# An antibody Fv against a Phenylobacterium Hpt domain-containing protein

Target sequence: MDDALVEVRRQFRQRCSGDLRALRSAMREPRGIAATSFQTMVHRISGIAGTLGFPELGAAAVEVDRDFSRDAEISLAGLQRLEIALAEVAEPPGDLSAR

Starting Fv: VH: QVQLPESGPRLVKPSETLSLTCSVSGEINSSASSYWTWIRQHPGKGLEWIGNIRVNGNTNYSPSLKTRLTISIDTSKNQFYLRLNSATAADTAVYYCARLTFIYSRYRGYNRLYIVWGQGTTVTVSS VL: DIVMTQSPLSLPVTPGEPASISCRSSQSLLDDDGNNVLDWYLQKPGQSPQLLIYLASNRESGVPDRFSGSGSGTYFTLKISRVEAEDVGVYYCMQTLQFPFTFGQGTKVEIK

Predicted complex (target, then binder):
Amino acid sequence: MDDALVEVRRQFRQRCSGDLRALRSAMREPRGIAATSFQTMVHRISGIAGTLGFPELGAAAVEVDRDFSRDAEISLAGLQRLEIALAEVAEPPGDLSAR
Amino acid sequence: QVQLPESGPRLVKPSETLSLTCSVSGEINSSASSYWTWIRQHPGKGLEWIGNIRVNGNTNYSPSLKTRLTISIDTSKNQFYLRLNSATAADTAVYYCARLTFIYSRYRGYNRLYIVWGQGTTVTVSS
Amino acid sequence: DIVMTQSPLSLPVTPGEPASISCRSSQSLLDDDGNNVLDWYLQKPGQSPQLLIYLASNRESGVPDRFSGSGSGTYFTLKISRVEAEDVGVYYCMQTLQFPFTFGQGTKVEIK
């Protein structure tokens, strides 16, 4: 595997940890899932996750991103699927005791 | 469109539980962007947001009512509920259920909350 | 909590006169997208509140153009260019930027 591609995947997984926190925060806030920053996050994941080797995350993000393309309410099932997929991809905080 | 009739006893004795039901005329269980909400209006006074619930069970409560307040939802019946324990005369009000829905307009590049109000029901707390 | 303060609380008007209502918030109502998350409602006698203005300045569909909203951050104004008899009722500003959602005290507009 190309060392550059391995590093890109690692950085993506680290970013997914922040994305997961942002999704959970957006789900608690009154306007969070409609914010432009949240929509941009979802769109980015939908565009890259599959090609980086995370097809379920990519598919979940595509479904949510499609809701933003329609003048429709955002699916709860779609948001829950995205949360689960993010949690499976996200890299744990770098403070691991396994030394 | 969506209608939200409120129902429940209109007279409540002090110290008892105020209980109301909101019946939703549409499907309730599919929306992540809807906040199923209770708002009240005291006699001769203004509007007060009480709290809400989302279909996943998450609630937000007014801090002044939080210790006495329970909002619950039954998606199979398309209903959500208000329970306010230890009622006092200060709880006398018109109670509204409401659906607060976030609507995104990608075409216009902004987002807003849309509110559908119930008709309101008067609850009197008196001996 | 965001405190919403309306002024005046009572506003008698003669039909055909302009009216102006202010709303001040204890903290900024700007969201991350630059929207002012403040709505104006009218509650006519015996009715549920109805939306007039959303996001500080946008007129809801079906609302006459004599209603306008302005302001940003912490200070907002609703104007009625020429009050009509059907405009009587209590006007509320409301913020939905953060929980708990809060209303102004209301401004009772009535014909003098």

The site on this Hpt domain-containing protein consists mainly of two loops and their flanking helices. CDR-H1 lies along the stretch from D71 to L76, while CDR-L1 and CDR-L3 meet the stretch from P30 to T36. CDR-H3 reaches both, and CDR-H2 contacts M27 and L76.

Antibody residues carry H: or L: for the heavy or light chain, and target residues have no prefix. Numbering runs sequentially along each chain. All structures and binding outcomes here are computed predictions, with no affinity measurements behind them. Each design is made from the parent, the best design so far, and only an improvement replaces it.

## The light chain and its neighbours at P30, R31 and T36

The first design carries L:D33W, and predicted binding is greatly reduced. In the parent, this CDR-L1 aspartate rests against T36 and hydrogen bonds to its backbone and side chain. Tryptophan is far larger and cannot accept those bonds, a likely cause, although the variant has no reliable pose to inspect.

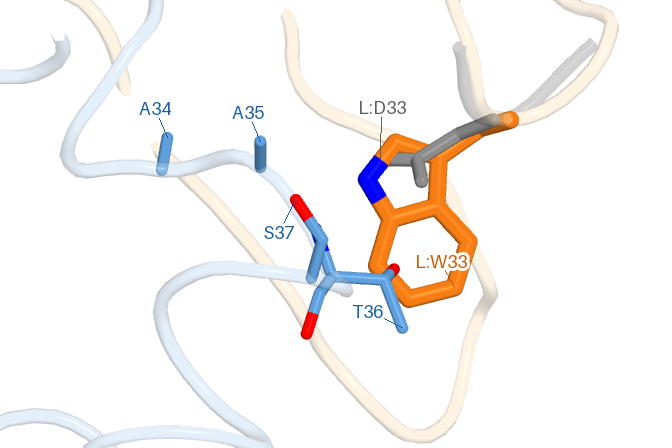
L:D33W laid onto the parent's pose, with the old side chain in gray, the new one in orange and target A34, A35, T36 and S37 in blue. Each close-up shows one of several predicted models, with close polar atoms joined by dashes; the description keeps to bonds found in a majority of the models.

L:L97S leaves predicted binding essentially unchanged. The CDR-L3 leucine only grazes P30 and R31, and serine still grazes P30, so there seems to be little packing to lose. The parent keeps leucine.

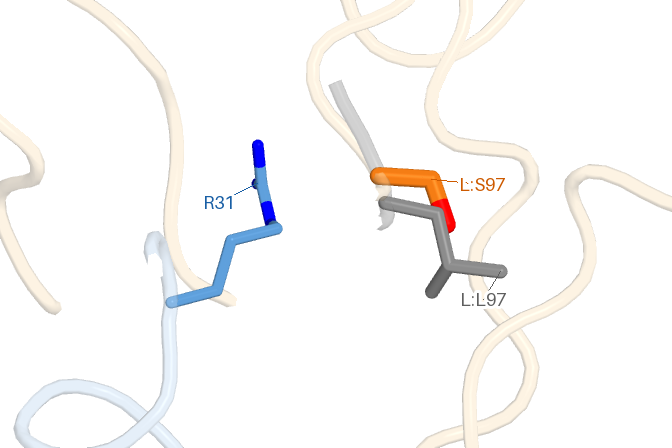
L:L97S beside target R31.

With H:R54D/L:D31N, predicted binding is again about unchanged. H:R54 hydrogen bonds to the M27 backbone, whereas the aspartate lies against P30, and the light-chain substitution loses a marginal contact with R31. New hydrogen bonds, including H:N56 to the M27 backbone and H:Y35 to E29, may offset losses such as the H:S31 bond to E73. Neither substitution is kept.

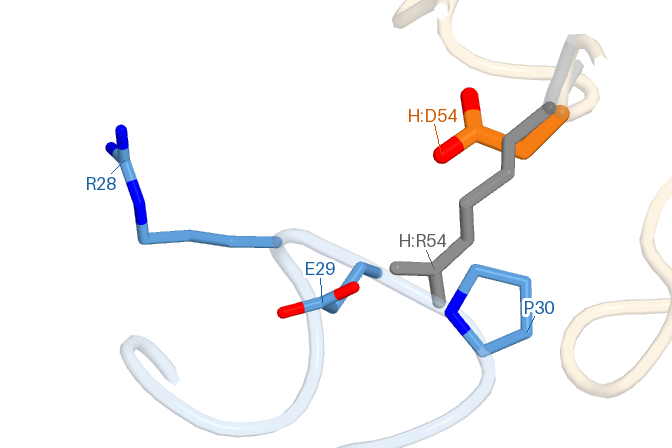
H:R54D near target R28, E29 and P30, with the parent laid onto the new pose.

L:D33S reduces predicted binding, and the variant cannot be placed with confidence. Serine is small and polar, so bulk cannot be the only concern at this position. The aspartate's reach and charge probably suit T36, at the start of a helix, where exposed backbone amides commonly welcome a carboxylate.

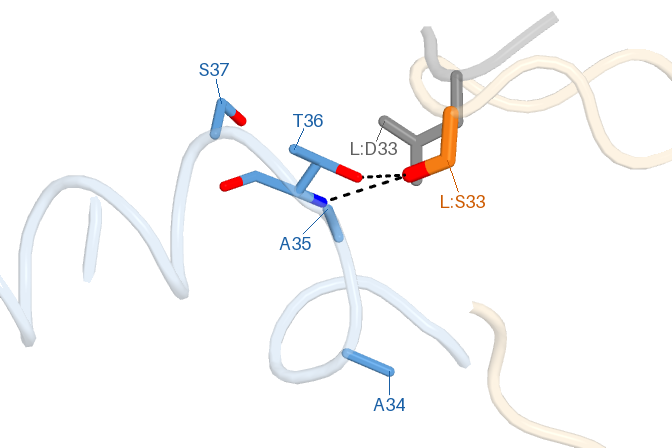
L:D33S beside target A34, A35, T36 and S37.

For H:F102R/L:L97I, predicted binding is sharply reduced. In the parent, H:F102 lies against R31 and L:L97 is peripheral. Exchanging the ring for a positive charge beside a target arginine is the more obvious suspect, but the variant's pose is uncertain and neither substitution is tested alone.

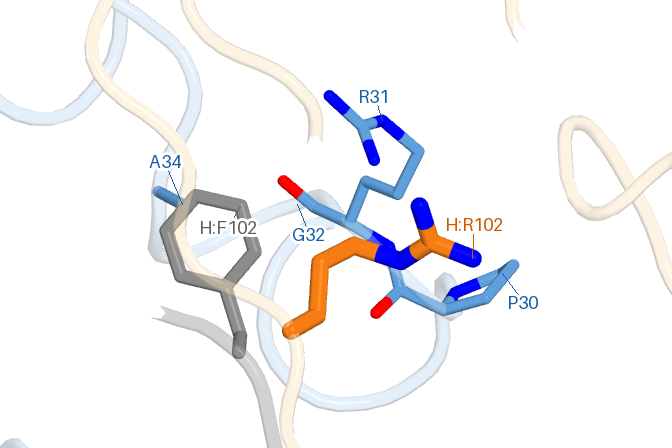
H:F102R laid onto the parent's pose, with target P30, R31, G32 and A34.

## The heavy chain along D71 to L79

H:I103L improves predicted binding. The CDR-H3 isoleucine brushes D71, the leucine brushes E73, and elsewhere H:A32 picks up L79. Moving the side-chain branch away from the backbone may let the loop settle differently, but such faint contacts do not really explain the gain. This design becomes the parent.

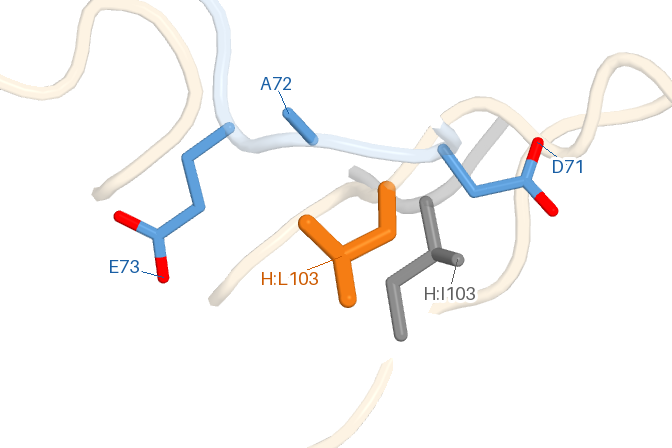
H:I103L beside target D71, A72 and E73.

With H:A32M, predicted binding is greatly improved. Like alanine, methionine makes a main-chain hydrogen bond with I74 and contacts L76 and L79, but its long, flexible side chain probably fills this hydrophobic patch more fully. Its neighbours also engage: H:S33 meets E73 and bonds to the I74 backbone, and H:S34 bonds to E73. The methionine is carried forward.

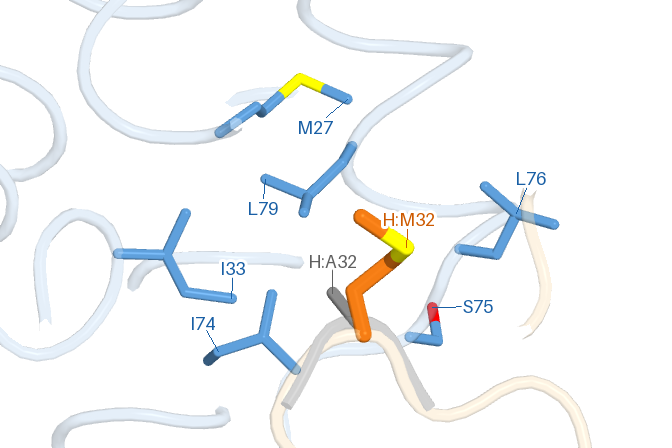
H:A32M among target M27, I33, I74, S75, L76 and L79.

After H:S30N, predicted binding is effectively unchanged. Both residues hydrogen bond to L76 from main chain to main chain, an interaction that asks little of the side chain. Serine stays.

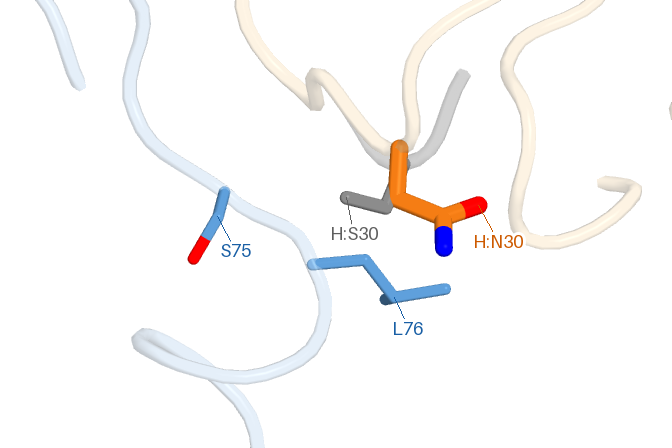
H:S30N beside target S75 and L76.

The pair H:S33N/L:V37A improves predicted binding. Asparagine preserves the E73 contact and the bond to the I74 backbone while also reaching target I33. The shorter L:A37 largely withdraws from R31, which loses a salt bridge with L:D31 and gains a bond to the H:N111 backbone. H:L103 also settles against D71 and A72. The credit cannot be divided between the substitutions, and both enter the parent.

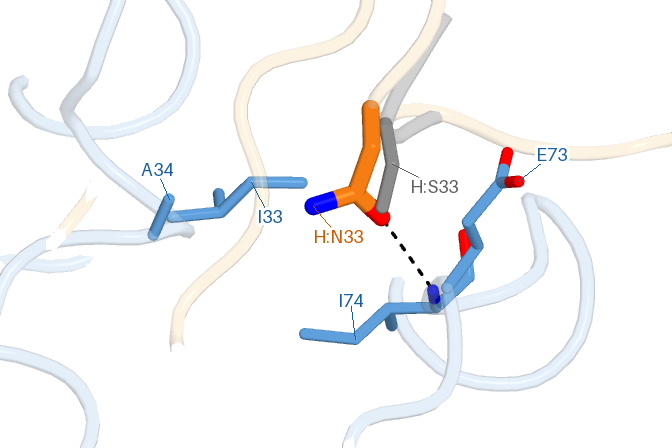
H:S33N with target I33, A34, E73 and I74.

## CDR-H3 and CDR-L3 across the two loops

Predicted binding for H:N111H/L:F101R is strongly reduced. H:N111 lies against R31 and A34 and bonds to R31 through its own backbone, whereas histidine holds no consistent contact. L:F101 covers P30, which arginine only skims. Aromatic rings make good partners for proline, so either loss could matter.

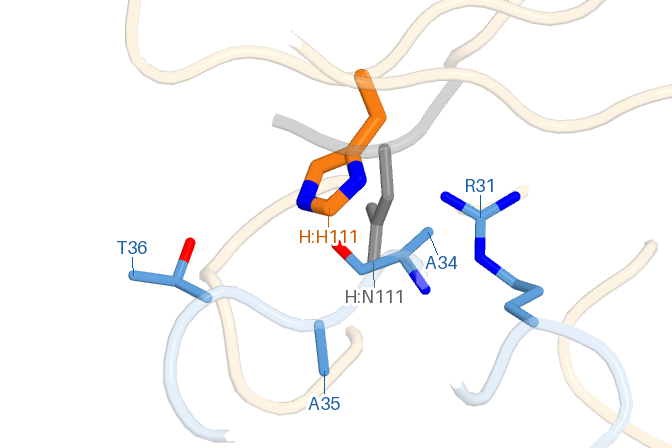
H:N111H with target R31, A34, A35 and T36.

H:R106N/L:F99K also greatly reduces predicted binding. In the parent, H:R106 leans on S69 and bonds to D71 through its backbone, while L:F99 sits against P30. Shortening the arginine and putting a charge beside the proline could each be costly, but no dependable pose emerges, and their effects cannot be separated.

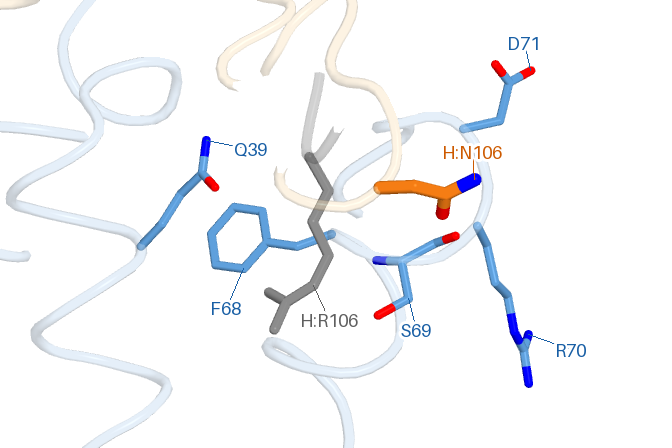
H:R106N with target Q39, F68, S69, R70 and D71.

With L:F99Y, predicted binding is greatly reduced. The ring still meets P30, but H:S34 and H:T101 lose their contacts with E73, and H:Y35 loses its bond to the E29 backbone. H:R106 meanwhile finds target H43 and D65. Accommodating the added hydroxyl may shift the whole Fv, since the local contact alone does not account for the drop.

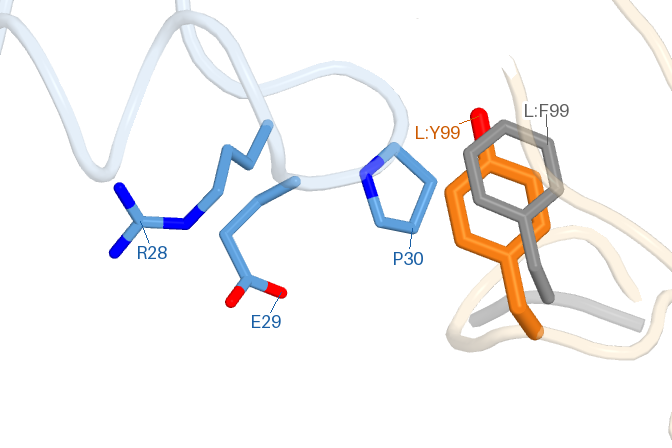
L:F99Y beside target R28, E29 and P30.

## CDR-H1 and CDR-H3 around target I33 and A34

The reversion H:M32A sharply reduces predicted binding. In this parent, methionine reaches M27 as well as L76 and L79. Alanine keeps the leucine contacts and the main-chain bond, and touches I74, but loses M27, while H:N33 and H:S34 let go of E73. The substitution has now been run in both directions, and each suggests that filling this patch helps seat CDR-H1.

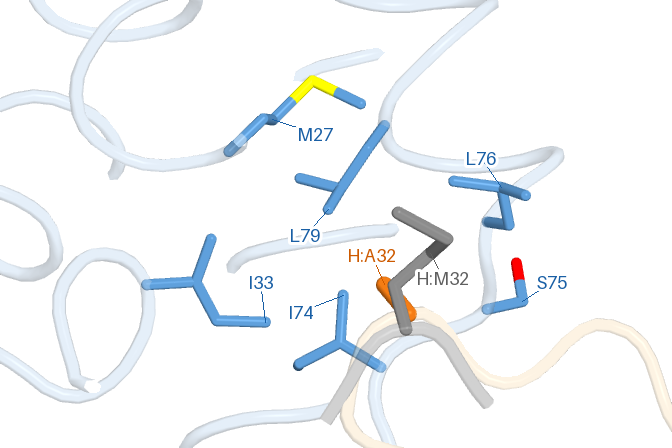
H:M32A among target M27, I33, I74, S75, L76 and L79.

H:N111R leaves predicted binding much reduced. The asparagine's contacts with R31 and A34 disappear, and arginine finds no lasting replacement. Histidine also disengages here, which suggests that larger side chains do not fit. The salt bridge from L:D31 to R31 returns without rescuing the design.

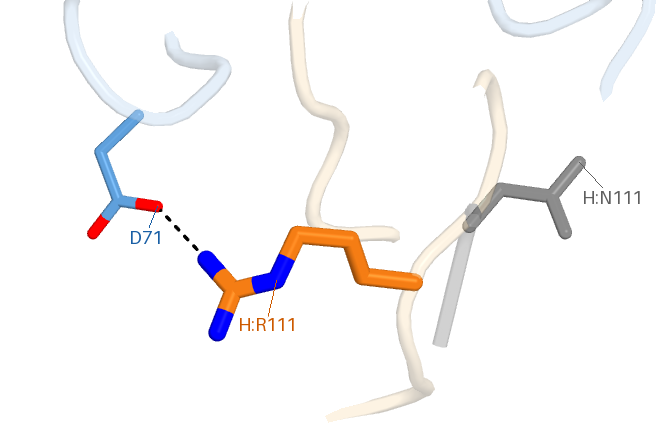
H:N111R with target D71, the parent laid onto the new pose.

For H:N33I, predicted binding is strongly reduced. Isoleucine touches E73 and I74 but gives up target I33 and the hydrogen bond to the I74 backbone, which its nonpolar side chain cannot make. H:S30 and H:S31 also lose their bonds to L76 and E73, respectively. Serine and asparagine both provide the I74 bond, so it plausibly helps hold this loop in register.

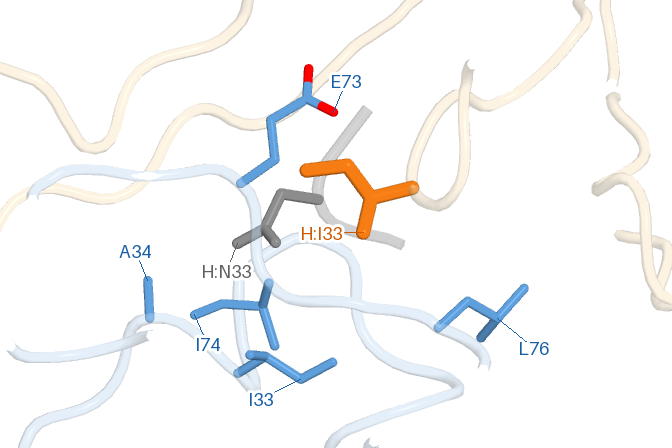
H:N33I with target I33, A34, E73, I74 and L76.

## The surroundings of R31 and E73

Together, H:F102Y/L:D33S greatly reduce predicted binding. Tyrosine keeps R31 but exchanges P30 for A34. Serine bonds to the T36 side chain without the aspartate's packing or its bond to the backbone, and H:S31, H:S34 and H:T101 lose interactions with E73. L:D33S is already unfavorable alone in the starting design, so the tyrosine's share is uncertain.

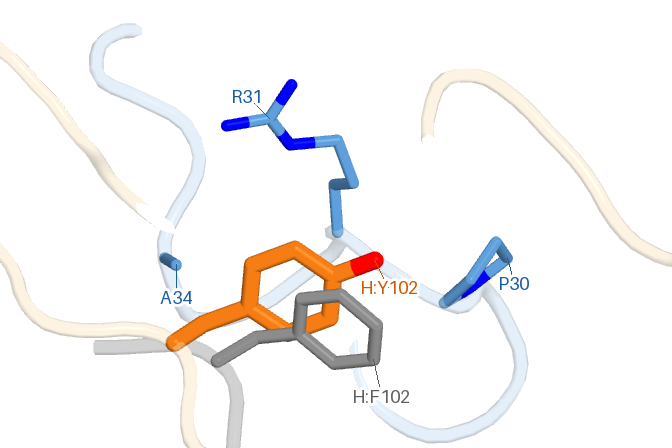
H:F102Y beside target P30, R31 and A34.

With L:D31Y, predicted binding is greatly reduced. The aspartate is only in glancing contact with R31, and tyrosine lies more fully against it. Across the site, however, H:T101 leaves E73 and H:L103 leaves D71 and A72. The ring may gain its local contact at the cost of displacing CDR-H3.

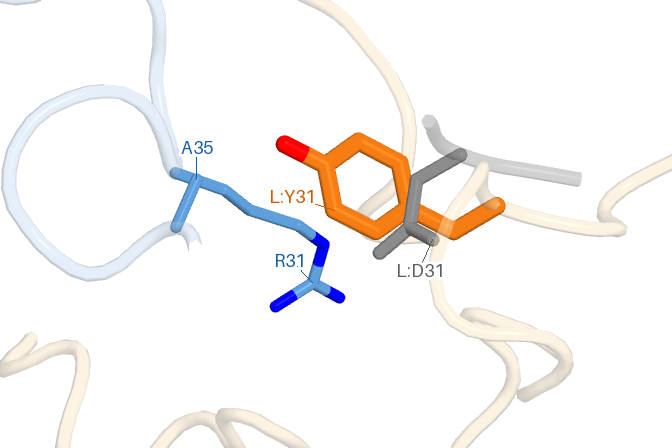
L:D31Y beside target R31 and A35.

H:T101H reduces predicted binding. Histidine contacts E73 as threonine does, and new polar interactions link H:N29 to E73 and H:R106 to D65 and S69. Against that, H:N33 loses target I33, H:S34 its bond to E73, and H:F102 its contact with P30. The larger side chain perhaps disturbs the fit of the surrounding loops.

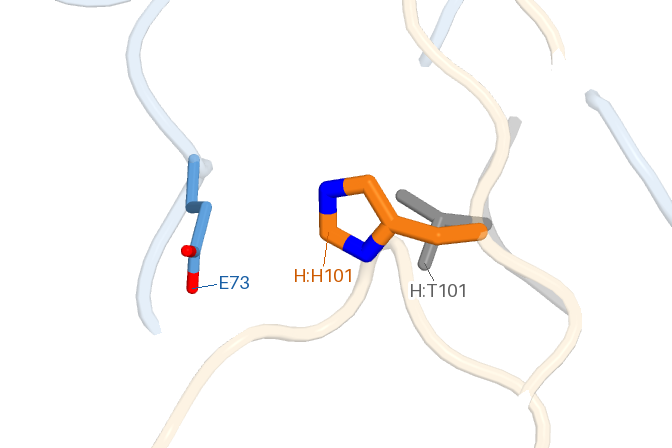
H:T101H beside target E73.

## The assembled interface

The best design carries H:A32M/H:S33N/H:I103L/L:V37A. Its predicted binding is greatly improved over the start, and its interface is modelled with confidence.

Final Fv: VH: QVQLPESGPRLVKPSETLSLTCSVSGEINSSMNSYWTWIRQHPGKGLEWIGNIRVNGNTNYSPSLKTRLTISIDTSKNQFYLRLNSATAADTAVYYCARLTFLYSRYRGYNRLYIVWGQGTTVTVSS VL: DIVMTQSPLSLPVTPGEPASISCRSSQSLLDDDGNNALDWYLQKPGQSPQLLIYLASNRESGVPDRFSGSGSGTYFTLKISRVEAEDVGVYYCMQTLQFPFTFGQGTKVEIK

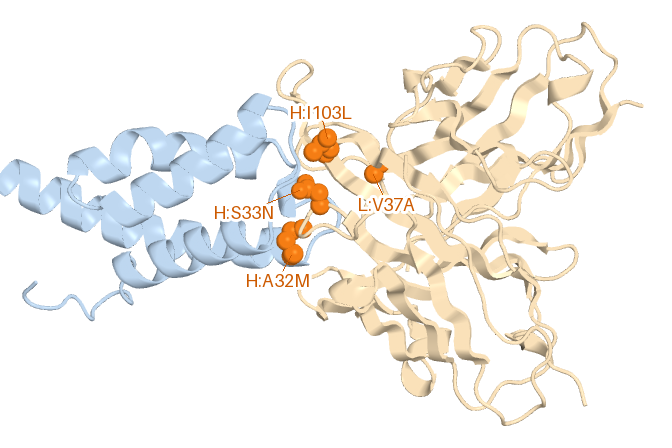
The whole final complex, with the target in pale blue, the Fv in pale orange and the side chains that differ from the start as orange spheres.

The predictions favor a CDR-H1 that follows the target backbone at I74 and L76 while filling the adjacent hydrophobic patch. The clearest preference is for methionine over alanine at H:32, against M27, L76 and L79. Next to it, H:33 is best served by a small polar side chain that can bond to the I74 backbone, with asparagine favored in combination with L:A37. E73 is held by H:S31, H:S34, H:T101 and a salt bridge from H:R99, and contacts to it slip in many of the designs with reduced predicted binding. Nearby, leucine is preferred to isoleucine at H:103.

On the other loop, the models favor aspartate at L:33 for T36 and a compact asparagine at H:111 for R31 and A34. They also favor keeping the phenylalanines L:F99, L:F101 and H:F102 around P30, although only L:F99 is tested on its own. Positions H:30 and L:97 tolerate the single substitutions tried, as H:54 and L:31 tolerate their paired change, without benefit.

The predictions argue against replacing those phenylalanines with positive charges, making H:33 hydrophobic, or adding bulk at H:101, H:111, L:31 or L:33. Even a hydroxyl on L:F99 is costly. They favor added bulk at the hydrophobic patch, and elsewhere side chains that leave both target loops engaged.